Biochemist: What is the starting design, and how does it sit? The sequences are these.

Target, an Actinomycetes DUF1876 domain-containing protein: MHTTTWSVEIFIGEHEDHTHAEARLTTAKSGRELSGEGTARRNPSDPDVPEIGDELATARALSDLAHKLLETAADDIGSMTHERVHLYR

Starting nanobody: EVQLVESGGGLVQAGGSLRLSCAASGFTSRFTIFTWYRQAPGKEREWVAAIGSGGSTKYADSVKGRFTISRDNSKNTVYLQMNSLKPEDTAVYYCNVRIIDGGLELKSYWGQGTQVTVSS

Structural biologist: Every structure and binding outcome here is computed, not measured. Numbering is sequential along each chain, not by an antibody scheme.

The binder covers a target loop and the helix after it. At the loop, binder Tyr37 and Arg98 hold target Asp46, binder Thr35, Trp47 and Ala50 surround target Pro47, and binder Lys58 meets target Asp48 and Val49. Along the helix, binder Ile33 touches target Glu51, while binder Ile100 and Leu104 cover target Leu56, Ala59 and Arg60. This is our first reference, the best design so far, on which each round builds.

Biochemist: Does threonine 35 to aspartate, with serine 56 to arginine, improve recognition?

Structural biologist: No, predicted recognition worsens, and the variant has no reliable pose. In the reference, CDR1's Thr35 rests on target Pro47 and CDR2's Ser56 only grazes target Glu51. A charge against proline, near an acidic loop, may be costly.

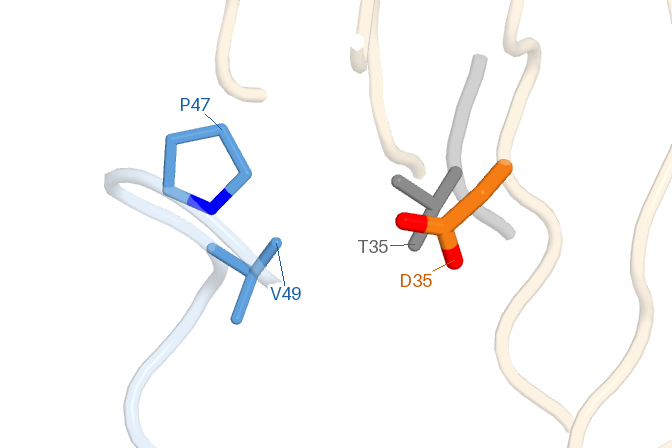
Threonine 35 to aspartate near target Pro47 and Val49, with the old side chain gray, the new one orange and target residues blue. In every panel, a dashed line is a polar contact in that particular model; the text goes by what most predictions agree on, which may be fewer bonds.

Biochemist: Do arginine 98 to phenylalanine and leucine 104 to valine make the binder stick better?

Structural biologist: No, modelled binding is worse, with no dependable placement. Both lie in CDR3. Phenylalanine cannot replace Arg98's salt bridge to target Asp46, and valine may be too short to cover target Ala59 and Arg60 as Leu104 does.

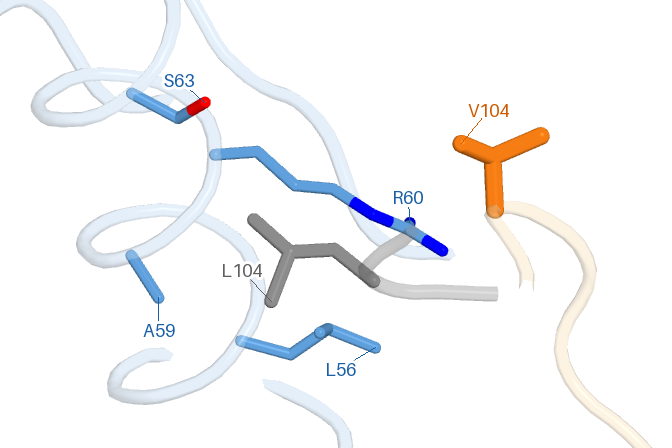
Leucine 104 to valine, overlaid on the reference pose, near target Leu56, Ala59, Arg60 and Ser63.

Biochemist: Does arginine 98 to methionine, with isoleucine 100 to leucine, lose or gain affinity?

Structural biologist: It loses predicted affinity, and its pose is uncertain. Methionine offers length without a charge for target Asp46. Leucine also reshapes the CDR3 side chain lying on target Leu56, so either could be responsible.

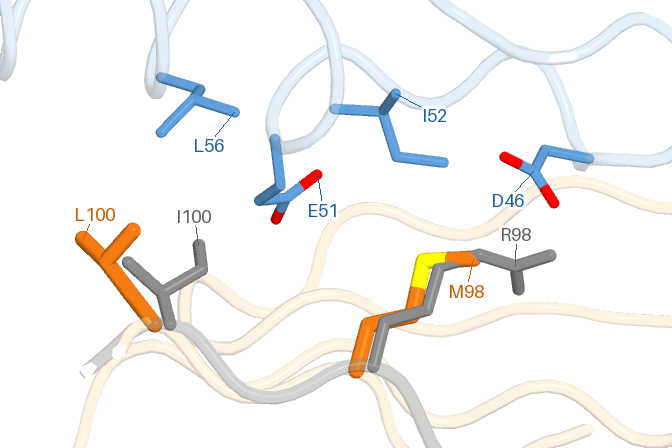
Arginine 98 to methionine and isoleucine 100 to leucine near target Asp46, Ile52 and Leu56.

Biochemist: Tell me plainly: do glycine 52 to serine and arginine 98 to tyrosine help or harm?

Structural biologist: They harm predicted binding, leaving no clear docking. Tyrosine can donate a hydrogen bond but cannot form a salt bridge with target Asp46. Serine adds bulk in CDR2, where Gly52 just brushes target Glu51.

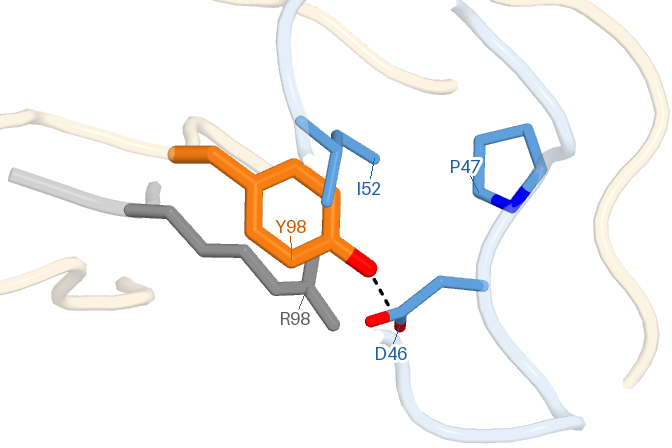
Arginine 98 to tyrosine near target Asp46, Pro47 and Ile52.

Biochemist: Is recognition improved by leucine 104 to glutamate and leucine 106 to phenylalanine?

Structural biologist: No, computed recognition worsens, and the arrangement is unresolved. Glutamate might pair with target Arg60, but probably replaces Leu104's nonpolar packing poorly. Phenylalanine may crowd the spot where CDR3's Leu106 skims target Ile52, Leu56 and Arg60.

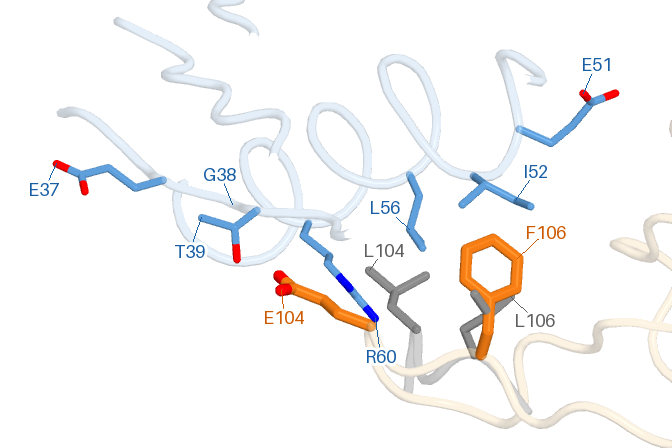
Leucine 104 to glutamate and leucine 106 to phenylalanine, overlaid on the reference pose, near target Ile52, Leu56 and Arg60.

Biochemist: Would serine 53 to arginine and glycine 102 to arginine make it stick better?

Structural biologist: Yes, predicted binding improves, and this becomes the reference. In CDR2, Ser53 hardly reaches target Glu51, whereas Arg53 forms a salt bridge with target Glu55. Binder Phe31 and Ile100 also gain packing on that glutamate, and Ile100 on target Ile52. CDR3 position 102 makes no lasting contact before or after, so the bridge is the likelier cause, though the mutations come together.

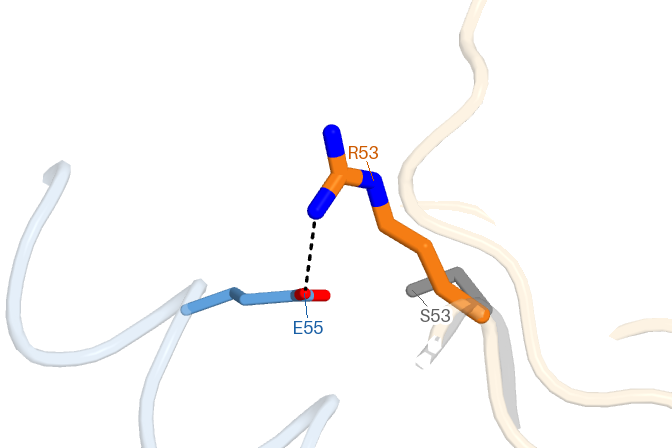
Serine 53 to arginine near target Glu55, with the old binder overlaid on the new pose.

Biochemist: Is affinity lost or gained with serine 56 to asparagine and arginine 98 to lysine?

Structural biologist: It is predicted to rise, and both mutations carry forward. Lysine keeps the positive charge and the bridge to target Asp46. Asn56 has no stable contact, where serine grazed target Val49 and Glu51. Binder Phe31 and Ile33 shift onto target Glu51 and binder Trp47 gains target Asp46, while some packing on target Ile52 and Glu55 goes. These exchanges do not clearly explain the gain.

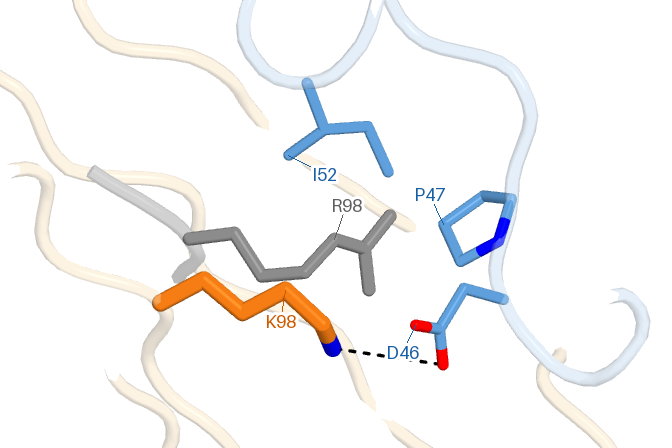
Arginine 98 to lysine near target Asp46, Pro47 and Ile52.

Biochemist: Do phenylalanine 31 to leucine and leucine 104 to glutamine help or harm?

Structural biologist: They harm predicted binding badly, and no trustworthy pose emerges. Leucine removes the CDR1 ring lying against target Glu51. Glutamine puts a polar group where Leu104 covers target Ala59 and Arg60, which may weaken that end of the interface.

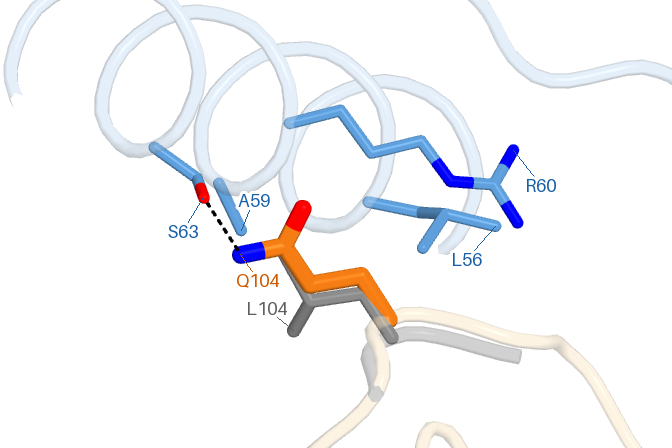
Leucine 104 to glutamine near target Leu56, Ala59, Arg60 and Ser63.

Biochemist: Do isoleucine 33 to alanine and threonine 35 to valine confer better recognition?

Structural biologist: Yes, predicted recognition improves greatly, giving a new reference. In CDR1, Ile33 lies against target Val49 and Glu51, whereas Ala33 meets target Ile52. Val35 keeps threonine's contact with target Pro47, with a methyl replacing the hydroxyl.

Binder Thr32 now touches target Ile52 and hydrogen bonds to the backbone of target Glu51 and Ile52. This comes at the expense of binder Phe31's packing, binder Arg53's backbone bond to target Glu51, and binder Lys58's bond to target Asp48. Perhaps alanine lets the helix settle closer while valine better suits proline, but neither is tested alone.

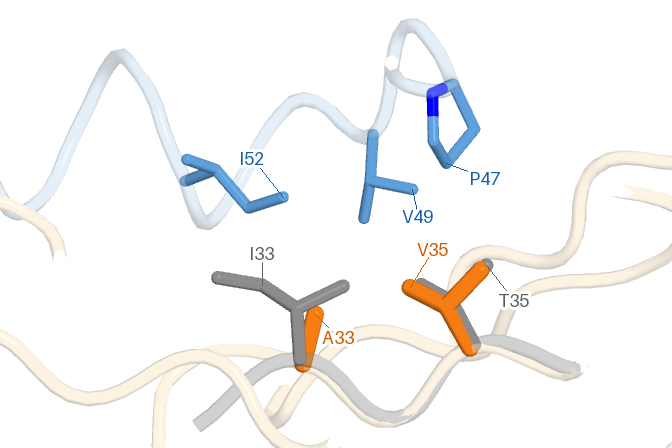
Isoleucine 33 to alanine and threonine 35 to valine near target Pro47, Val49 and Ile52, with the old binder overlaid on the new pose.

Biochemist: Does it stick better with lysine 58 to histidine and leucine 106 to methionine?

Structural biologist: No, binding is expected to worsen. CDR2's Lys58 lies along target Asp48 and Val49, but histidine keeps only the valine. Met106 adds target Leu56 to leucine's contact with target Ile52. However, binder Thr32 loses both bonds to the target backbone and binder Gly54 its bond to target Glu51, which may outweigh the added packing.

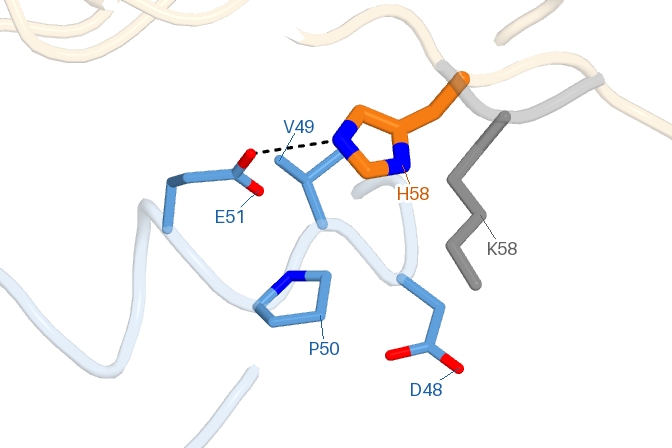
Lysine 58 to histidine near target Asp48, Val49, Pro50 and Glu51.

Biochemist: Does glycine 54 to leucine, with asparagine 56 to serine, lose or gain affinity?

Structural biologist: Neither; predicted affinity is about the same, so the reference stays. In CDR2, Leu54 keeps glycine's backbone bond to target Glu51 and adds packing there. Asn56 by now lies against target Pro50 and Glu51 and hydrogen bonds to the latter. Serine retains all but the Glu51 packing, so the changes may offset each other.

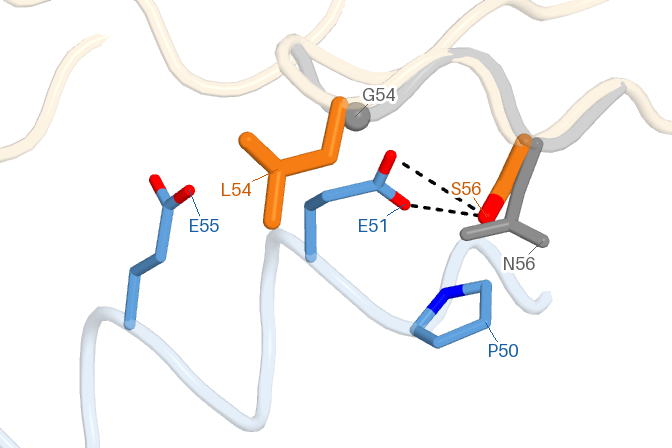
Glycine 54 to leucine and asparagine 56 to serine near target Pro50, Glu51 and Glu55.

Biochemist: Plainly, do lysine 58 to aspartate and isoleucine 100 to methionine help or harm?

Structural biologist: They do considerable harm in the prediction. Asp58 bonds to the backbone of target Asp48, but gives up target Val49 and brings like charges together. Met100 extends isoleucine's contacts with target Glu55 and Leu56 to Ala59. Meanwhile binder Thr32 loses its hydrogen bonds to target Glu51, Ile52 and Glu55, suggesting a disturbed fit.

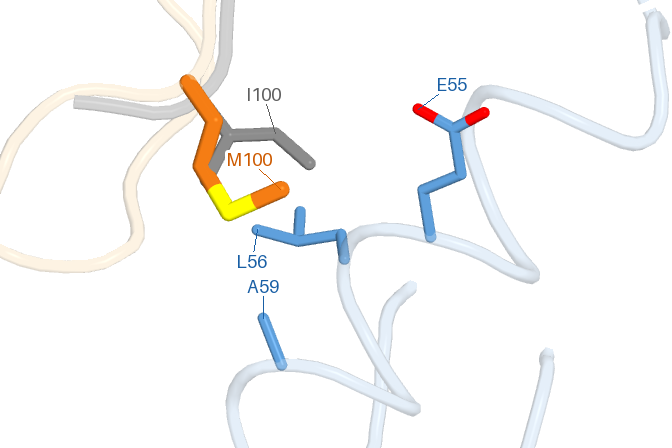
Isoleucine 100 to methionine near target Glu55, Leu56 and Ala59.

Biochemist: Do alanine 50 to lysine and isoleucine 51 to valine improve recognition?

Structural biologist: No, modelled recognition is far worse, without a credible pose. CDR2's Ala50 sits against target Pro47, where lysine probably lacks room despite the nearby acids. Binder Ile51 scarcely touches target Val49, making it the less likely cause.

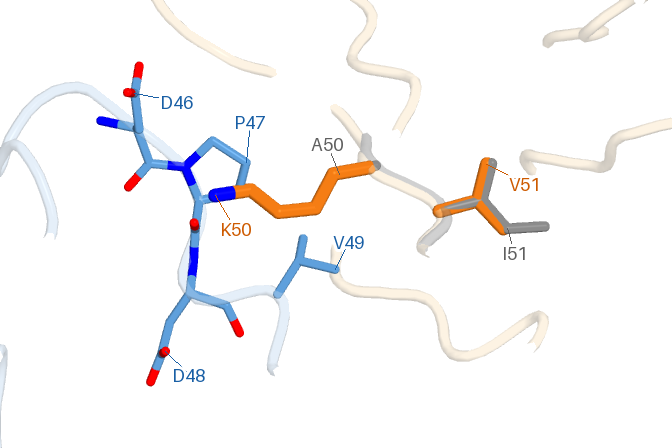
Alanine 50 to lysine and isoleucine 51 to valine, overlaid on the reference pose, near target Asp46, Pro47, Asp48 and Val49.

Biochemist: Do glycine 52 to proline and lysine 98 to glutamate make it stick better?

Structural biologist: No, predicted binding is much worse, and the placement is unclear. Glutamate would face target Asp46 with a like charge instead of lysine's salt bridge. Proline may also strain CDR2 where Gly52 passes target Val49 and Glu51.

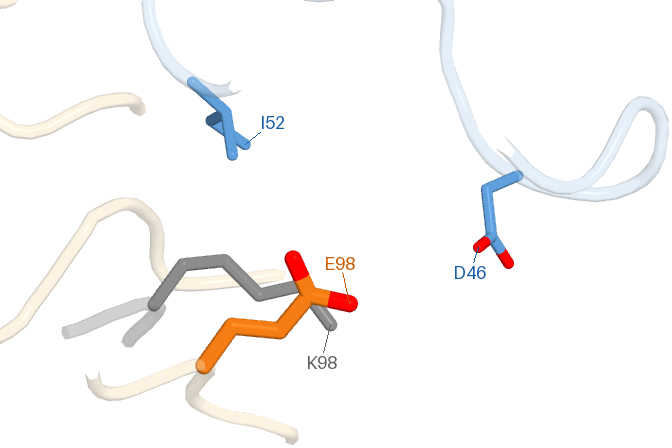
Lysine 98 to glutamate near target Asp46 and Ile52.

Biochemist: Does lysine 98 to glutamate, with leucine 106 to isoleucine, lose or gain affinity?

Structural biologist: It loses a great deal of predicted affinity and has no settled pose. Isoleucine is a modest change to the side chain on target Ile52. The charge reversal opposite target Asp46, shared with the previous round, is the stronger suspect.

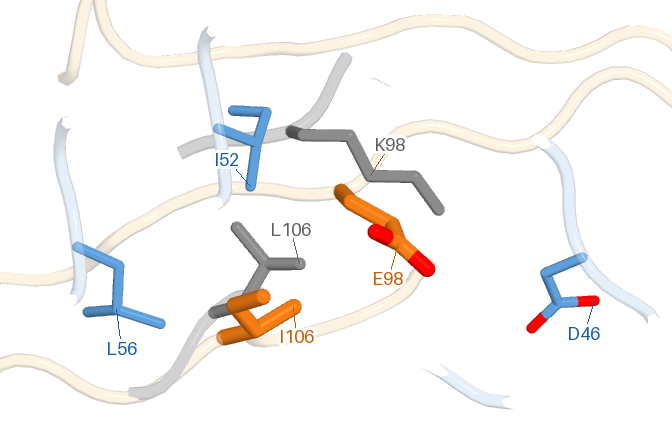
Lysine 98 to glutamate and leucine 106 to isoleucine near target Asp46, Ile52 and Leu56.

Biochemist: Do valine 35 to arginine and glutamate 105 to leucine help or harm?

Structural biologist: They severely harm computed binding, and the docking is unreliable. Arginine is probably too large for valine's place against target Pro47. Leucine cannot keep the salt bridge between CDR3's Glu105 and target Arg60.

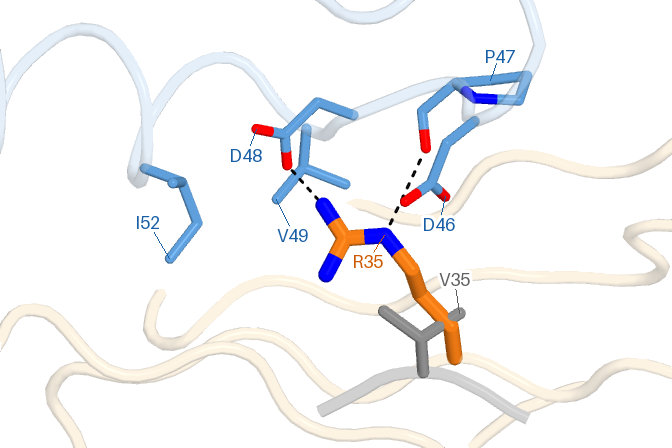
Valine 35 to arginine near target Asp46, Pro47, Asp48, Val49 and Ile52.

Biochemist: Does valine 35 to threonine, with arginine 53 to serine, improve recognition?

Structural biologist: No, predicted recognition worsens sharply, with no convincing pose. Restoring these starting residues returns a hydroxyl beside target Pro47 and removes the charge that pairs with target Glu55. The pair evidently matters in this background, though their shares are unknown.

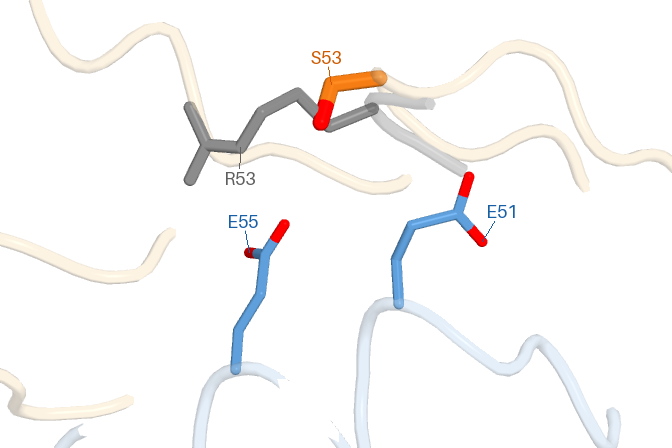
Arginine 53 to serine, overlaid on the reference pose, near target Glu51 and Glu55.

Biochemist: Which design is best overall?

Structural biologist: The one from round nine, carrying Ala33, Val35, Arg53, Asn56, Lys98 and Arg102. It is predicted to bind far better than the start, with moderate confidence in its interface.

Its sequence: EVQLVESGGGLVQAGGSLRLSCAASGFTSRFTAFVWYRQAPGKEREWVAAIGRGGNTKYADSVKGRFTISRDNSKNTVYLQMNSLKPEDTAVYYCNVKIIDRGLELKSYWGQGTQVTVSS

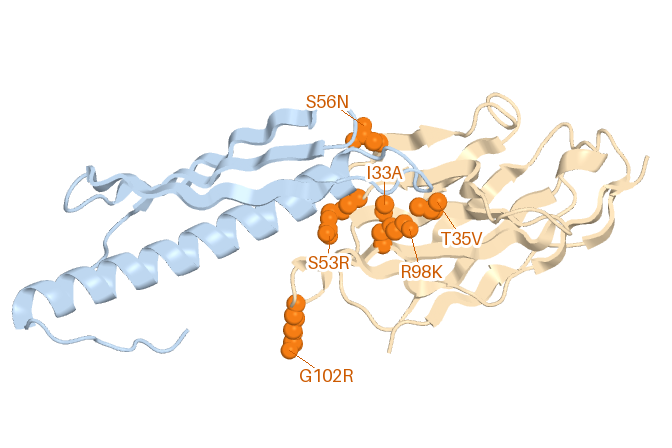
The whole final complex, with the target pale blue, the binder pale orange and side chains that differ from the start as orange spheres.

Biochemist: What does this target want from a binder?

Structural biologist: The predictions favor positive side chains at binder positions 98 and 53, facing target Asp46 and Glu55, with Tyr37 also holding that aspartate. Around target Pro47, they favor compact, nonpolar Val35 and Ala50 beside Trp47.

At the start of the target helix, they favor a small residue at binder position 33 and hydrogen bonds from binder Thr32 and CDR2 positions 54 to 56. Further along, binder Ile100, Leu104 and Leu106 supply nonpolar packing, and binder Glu105 pairs with target Arg60.

They disfavor neutral or acidic residues at binder position 98, charged ones at 35 or 50, replacing Leu104 or Lys58, and extra packing that comes with the loss of Thr32's hydrogen bonds. Since every mutation comes with a partner, each single-position preference remains an inference.